# Substitutions in a minibinder against a histidine phosphatase family protein

The target is a histidine phosphatase family protein from Gammaproteobacteria.

Target sequence: MRTLLLMRHAKSDWAQGGASDIERLLNERGKKAAVRMGQWLVQQQLYPAVVVCSIANRTRETLSGLRRHLNINAEQIHFEQRAYLADVQMLLQLIAEQSESSDQQHPVLLIAHNPGLEALLVYLCGTEIPLSASGKLVPSATIAQIQLPDSWYDLRRGCGSLQCIVRPGELDRD

Starting binder: MERTFEELFEKLIKLTDEYYALIKEFEFAQARGGPTEDIIDEILELDEEIQELIQQLIALRDAQKQQQ

Computed backbone of the complex, before any changes:
Amino acid sequence: MRTLLLMRHAKSDWAQGGASDIERLLNERGKKAAVRMGQWLVQQQLYPAVVVCSIANRTRETLSGLRRHLNINAEQIHFEQRAYLADVQMLLQLIAEQSESSDQQHPVLLIAHNPGLEALLVYLCGTEIPLSASGKLVPSATIAQIQLPDSWYDLRRGCGSLQCIVRPGELDRD
Amino acid sequence: MERTFEELFEKLIKLTDEYYALIKEFEFAQARGGPTEDIIDEILELDEEIQELIQQLIALRDAQKQQQ
């Protein structure tokens, strides 16, 4: 059993991010949420061995927020152009390329975009995935923790077991 | 009237491709200084359609997973 972590980038800013979609930056809420989700990963002892991150500024900034608390070395990070606005087929291919990772005990973290991430989650885990309070599956900065078979070369529909799905708004101070 | 997971998921794949094509159309129009309001409206409408489809998918019993 191997762990896949899916993460949608945190909330981005429209007006000041430049002319193109790829250059849009996180807003202040998004930056805080990214840091918060990094703290949550530490609390759960979910330490990524490999990070596959879209080349968009907002996914890079999300990763930077995570790294405020997670010790992730540059050698563990793959900035991947193919993950930018990737559909399900491309995301499955990127996951399959991690099938021969030597560290099967530590998760792979994939940071990418909707709607491709939502579709991938539905493909892997099937039905009865809990929605957020606002009725969304994968709002900004959401992390889904999925247990997968040992081999990722041919992941079939419904082969994943959703261990948890966490949204920043759901993290209370109790 | 009954839809399979496979039929709905194929539609989700097609809508995802259309969504990304609209994002590219938006960027192309914006780079030329052209109007983008109609493209943004199309993106927002498609996003709503995708979200409704996702809710249908996660409410549907997966026949392959559930009927064993």

All structures and outcomes here are computed predictions, not experimental measurements.

## F5V, L12K, I54L and L60W

In simulations, this variant is predicted to bind far less favorably than the incumbent, the starting design. It has no reliable pose, so new contacts cannot be read. Originally, binder Phe5 rests on target Val122 and Arg157, and binder Leu12 on target Ala119. Shrinking one and charging the other plausibly disrupts hydrophobic packing, though neither is tested alone.

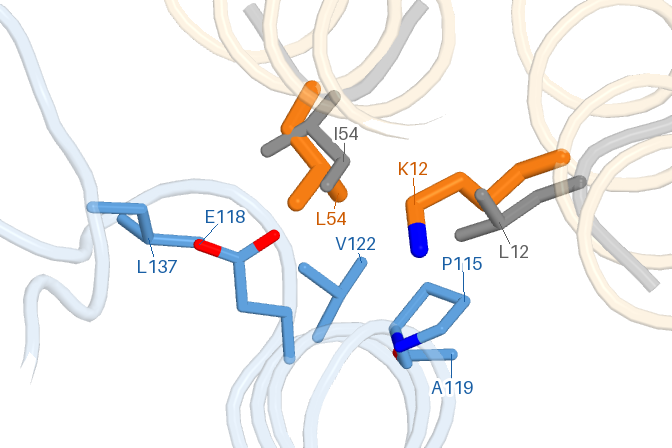
I54L and L12K near target Glu118, Ala119 and Leu137, with old side chains gray, new ones orange and target residues blue. Only one of the repeated predictions is pictured each time, with dashes for its possible hydrogen bonds; the text follows the consensus of the predictions, so the two can differ.

## F9S, I23S, L60I and Q64W

This variant is predicted to be a much weaker binder than the incumbent, and the model cannot place it with confidence. On helix 1, binder Phe9 normally covers target Val88, Ala119, Val122 and Tyr123, while binder Ile23 meets target Asp21 and Leu85. Small, polar serines probably fill neither site.

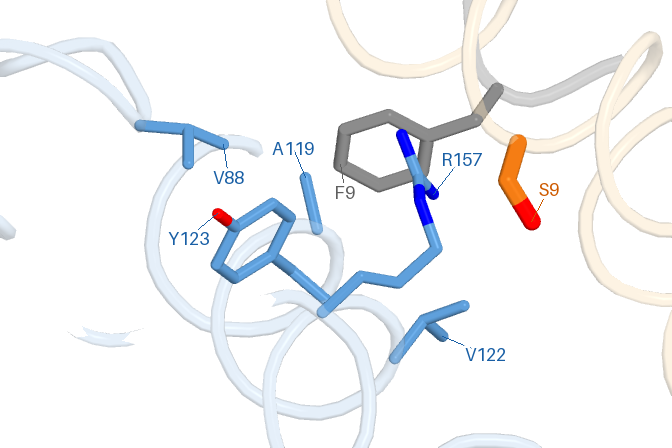
F9S with target Val88, Ala119, Val122 and Tyr123.

## R61I

Against the target, the R61I form is predicted to perform worse than the incumbent. On helix 2, binder Arg61 only grazes target Thr127, whereas isoleucine packs against Gly126 and Thr127. Elsewhere, binder Glu27 loses its hydrogen bond to the target Asp21 backbone, which may outweigh the added packing.

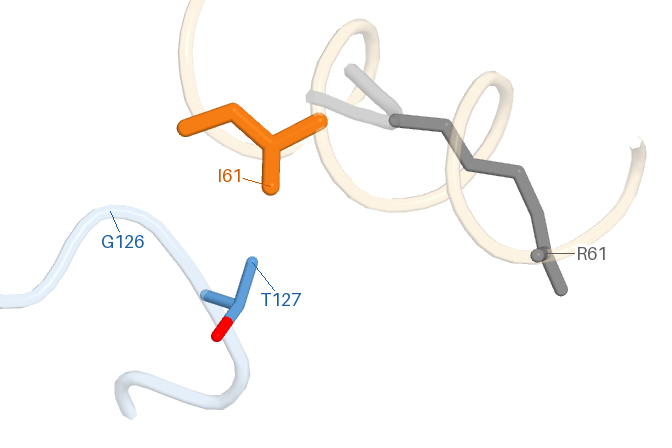
R61I with target Gly126 and Thr127.

## Y20Q, Q55K, L60I and K65E

With these substitutions installed, the binder is expected to be inferior to the incumbent. Binder Tyr20 lies against target Leu85, Ala86, Asn114 and Pro115 and hydrogen-bonds to the backbones of Ala86 and Gly116. Glutamine offers just one bond, to the target Leu85 backbone. Losing the ring is a likely cost, but binder Lys55 also gives up glutamine's bond to target Gly135.

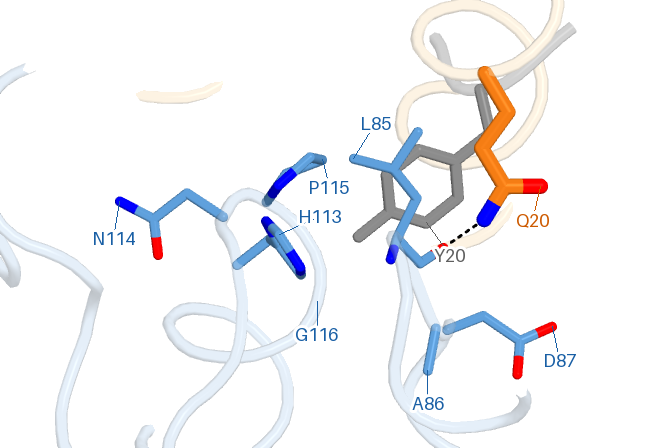
Y20Q with target Leu85, Ala86, Asn114, Pro115 and Gly116.

## E27S

With E27S, predicted binding goes up, making this variant the new incumbent. Binder Glu27 puts a negative charge beside target Asp21. Serine keeps the hydrogen bond to that residue's backbone and packs on target Ser20, so relief of repulsion is a reasonable explanation. Binder Gln30 also gains a bond to the target Ala19 backbone.

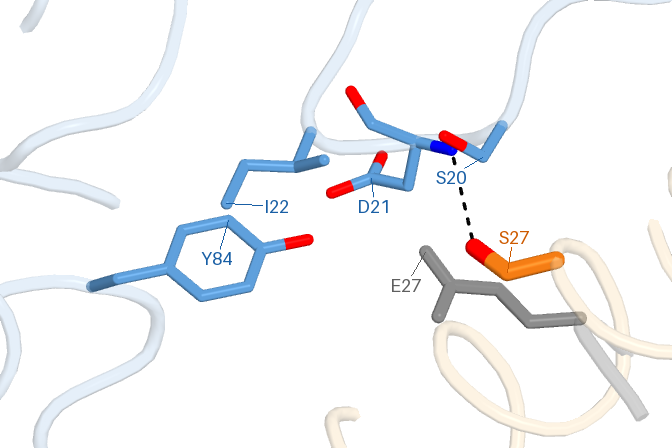
E27S with target Ser20 and Asp21.

## F9L, S27D, I50W and Q51D

The modelled complex is less favorable for this variant than for the incumbent. Binder Leu9 touches target Tyr123 and Arg157 but lacks phenylalanine's contacts with Val88, Ala119 and Val122. Binder Asp27 returns an acid to the neighborhood of target Asp21. A hydrogen bond from binder Trp50 to target Glu118 and a salt bridge from binder Asp51 to target Lys136 apparently do not compensate.

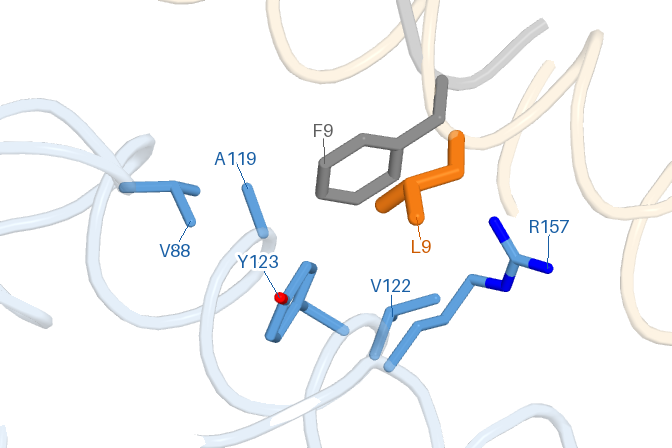
F9L with target Val88, Ala119, Val122, Tyr123 and Arg157.

## F5A, E6D, L12V and R61M

This variant is predicted to be a far weaker binder than the incumbent. Binder Ala5 no longer reaches target Val122, and binder Val12 hardly meets target Ala119. The shortened side chains probably leave gaps, despite binder Asp6 forming a salt bridge with target Arg157 and binder Met61 packing on target Gly126 and Arg157.

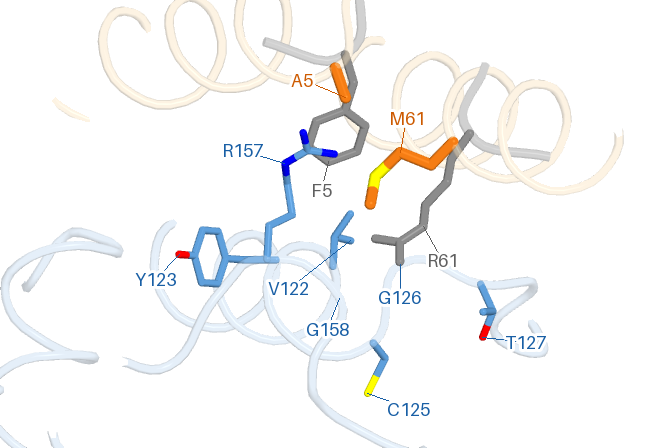
R61M and F5A with target Val122, Gly126 and Arg157.

## K65H

The K65H form is predicted to perform on a par with the incumbent, which stays. Neither lysine nor histidine at binder position 65 makes lasting contact with the target, consistent with a neutral swap.

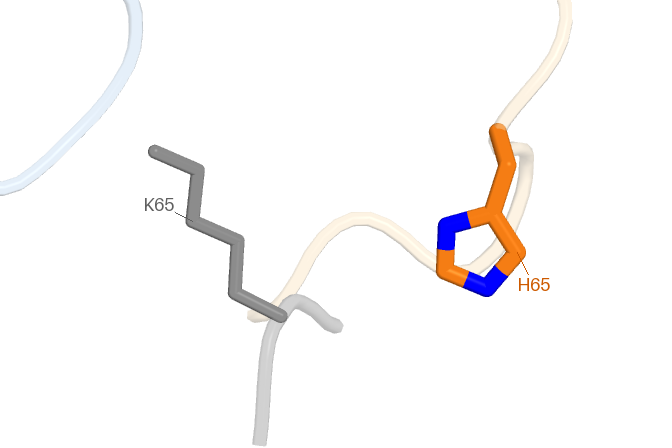
K65H, with the old binder laid onto the new pose and no target residue close enough to draw.

## T16H, Y19L, I54L and R61Q

With these substitutions, the binder is expected to be greatly inferior to the incumbent. Binder His16, Leu19 and Leu54 keep their predecessors' packing partners, and His16 adds a bond to the target Leu85 backbone. However, binder Tyr20 loses its bond to target Ala86 and its packing on Ala86 and Asn114. The bulkier histidine, one helical turn away, may be displacing it.

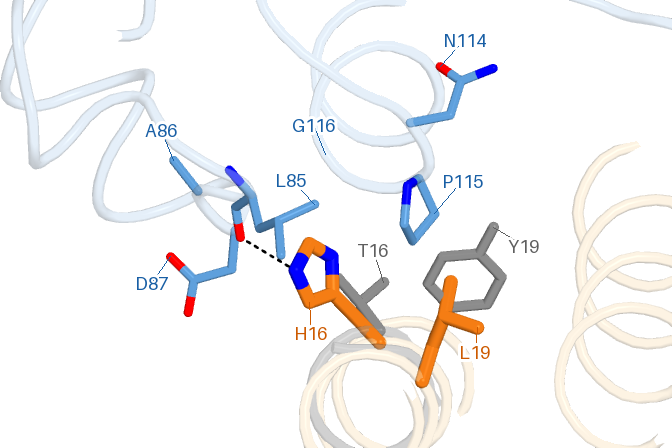
T16H and Y19L with target Leu85, Asp87 and Pro115.

## R61F

Predicted binding goes down with R61F relative to the incumbent. The binder's new ring packs on target Thr127 and Glu128, while binder Gln30 loses its packing on target Ala19. As with isoleucine, extra contact here is not enough, and the contacts do not clearly explain the decline.

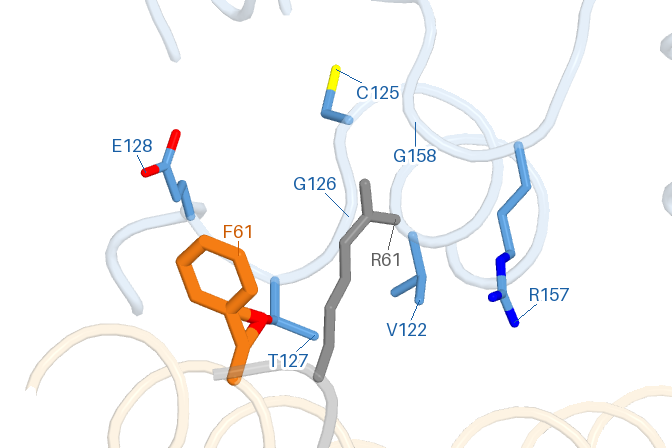
R61F with target Thr127 and Glu128.

## F26Y, R61I, D62A and Q66R

In simulations, this variant is predicted to bind more favorably than the incumbent and replaces it, carrying all four substitutions forward. Binder Tyr26 retains phenylalanine's packing on target Trp14 and Asp21 and adds a hydrogen bond to the target Ala15 backbone, as does binder Gln30. Binder Ile61 rests on target Thr127, while binder Ala62 and Arg66 make no persistent contact.

The new hydroxyl is a plausible contributor, but it is not tested separately. R61I alone is predicted to be unfavorable in the starting design, so it may depend on context or simply be carried along.

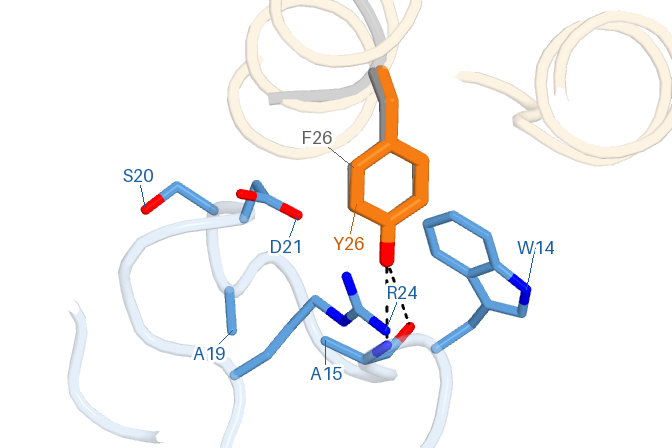
F26Y with target Trp14, Ala15 and Asp21.

## L12G

The L12G variant is predicted to be a much weaker binder than the incumbent. Binder Leu12 covers target Ala119, and glycine leaves no steady contact. Because alanine is so small, the binder probably has to supply the bulk here. Glycine may also destabilize helix 1.

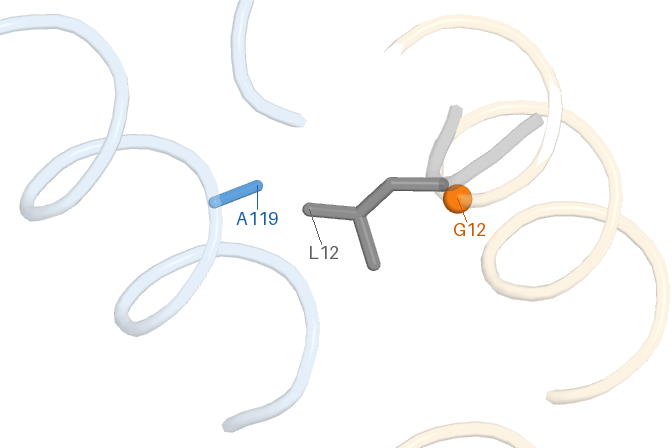
L12G with target Ala119.

## F5L, F9L, Q64E and K65P

Against the target, this form is computed to perform far worse than the incumbent, with no dependable pose. Leucines are hydrophobic, but may not replace the broad rings of binder Phe5 and Phe9 around target Val122. Proline at binder position 65 could also disturb the end of helix 2.

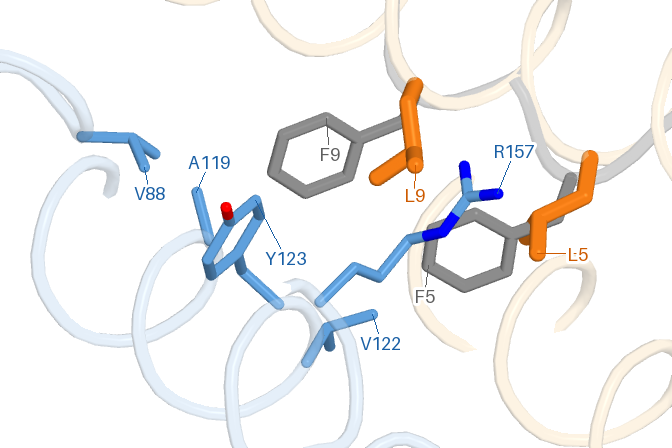
F9L and F5L with target Val88, Ala119, Val122, Tyr123 and Arg157.

## F5Q

With F5Q installed, the binder is expected to be inferior to the incumbent. Binder Gln5 loses target Val122 and only brushes Arg157. Binder Phe9 also leaves target Ala119, and binder Ile54 leaves target Leu137, suggesting that the ring at position 5 helps seat its neighbors.

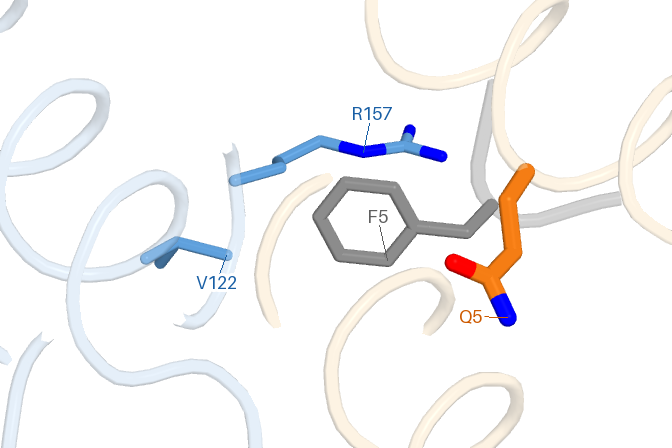
F5Q with target Val122 and Arg157.

## L12I, A31L, I40Y and L57Y

With this set, predicted binding falls far below the incumbent's. Binder Leu31 gains packing on target Gly18, Ala19 and Ser20, but binder Ile12 scarcely touches target Ala119 and binder Tyr40 loses target Trp14. Binder Tyr57 keeps leucine's contact with target Val122 while binder Phe5 and Phe9 both lose theirs, so the larger side chain may crowd them out.

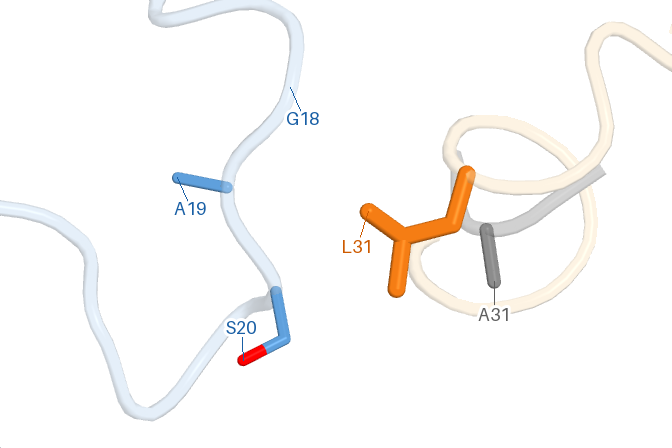
A31L with target Gly18, Ala19 and Ser20.

## T16V

In simulations, T16V is predicted to bind about as favorably as the incumbent, which is retained. Binder Val16 packs on target Asp87 and Pro115 just as threonine does. The two are similar in shape, so fit appears to matter more than the hydroxyl.

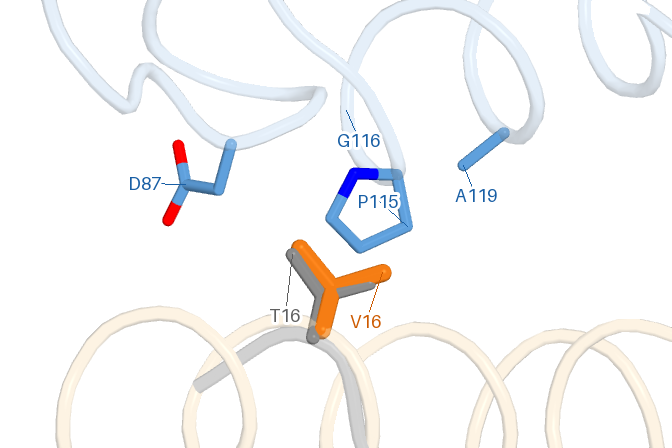
T16V with target Asp87 and Pro115.

## I58V

The I58V variant is predicted to bind much like the incumbent and is not adopted. On helix 2, binder Val58 keeps isoleucine's contact with target Leu137 and adds Leu131, which binder Gln55 gives up. This hydrophobic site seems to tolerate one less carbon.

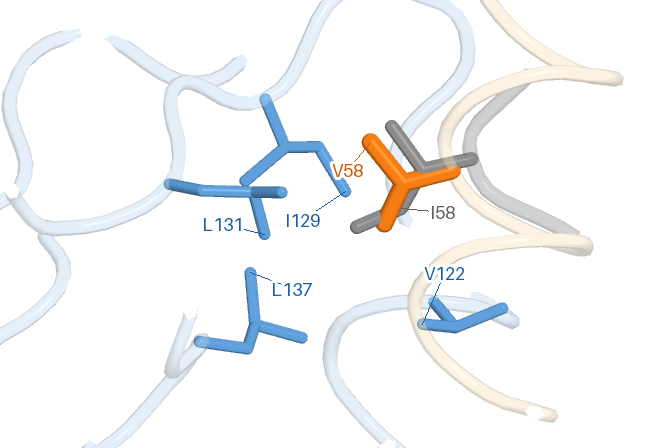
I58V with target Leu131 and Leu137.

## D17E, I23Q, Q51N and I61F

This form is predicted to perform worse than the incumbent. Binder Gln23 hydrogen-bonds to target Asp21 but loses isoleucine's packing on Trp14 and Leu85, probably a poor trade. Binder Glu17 leaves the like-charge pairing with target Asp87 in place, and binder Asn51 switches its bond from target Glu118 to Lys136. Binder Phe61 gains contacts, but the individual effects cannot be separated.

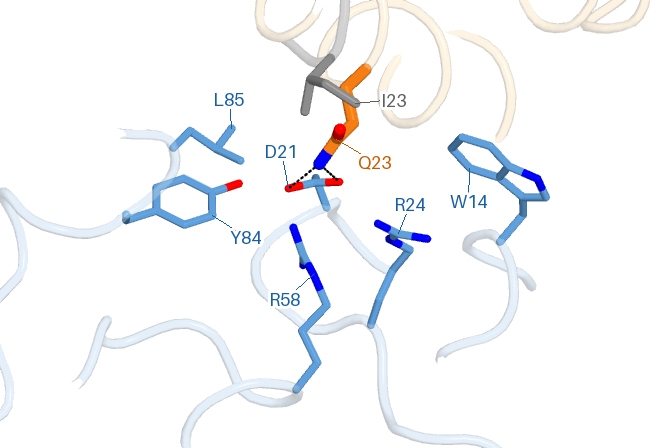
I23Q with target Trp14, Asp21 and Leu85.

## The final design

The best design overall carries F26Y, E27S, R61I, D62A and Q66R. It is predicted to bind better than the start, with a confidently modelled interface.

Final binder: MERTFEELFEKLIKLTDEYYALIKEYSFAQARGGPTEDIIDEILELDEEIQELIQQLIALIAAQKRQQ

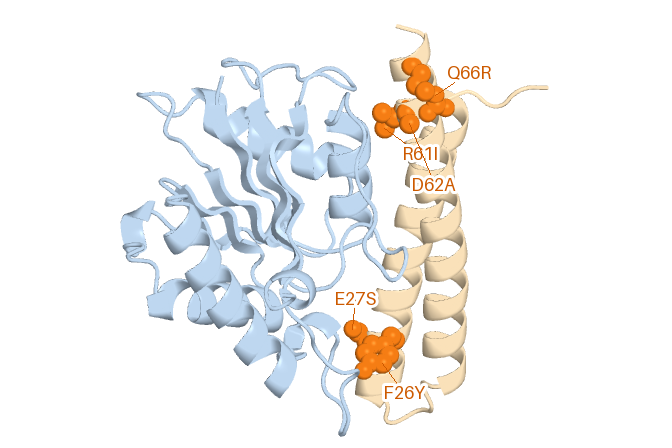
The whole final complex, with the target pale blue, the binder pale orange and side chains that differ from the start as orange spheres.

## What this target wants from a binder

The predictions favor large hydrophobic side chains against the target helix bearing Ala119, Val122 and Tyr123: binder Phe5, Phe9 and Leu12, supported by Ile54 and Leu57. Single substitutions back positions 5 and 12 directly, while the case for Phe9 rests on contacts and combined changes.

Near target Leu85 and Pro115, they favor binder Tyr20 for its ring and backbone hydrogen bonds, hydrophobic Ile23, and a compact threonine or valine at 16. Along the target stretch from Trp14 to Asp21, they favor an aromatic at binder position 26, tyrosine in the best design, and a small, neutral serine at 27. Binder position 58 accepts isoleucine or valine, and 65 lysine or histidine.

The models argue against shrinking the hydrophobic anchors or making them polar, crowding them with larger neighbors, and placing an acid beside target Asp21. Extra contact at the edge, as at binder position 61, does not by itself improve predicted binding.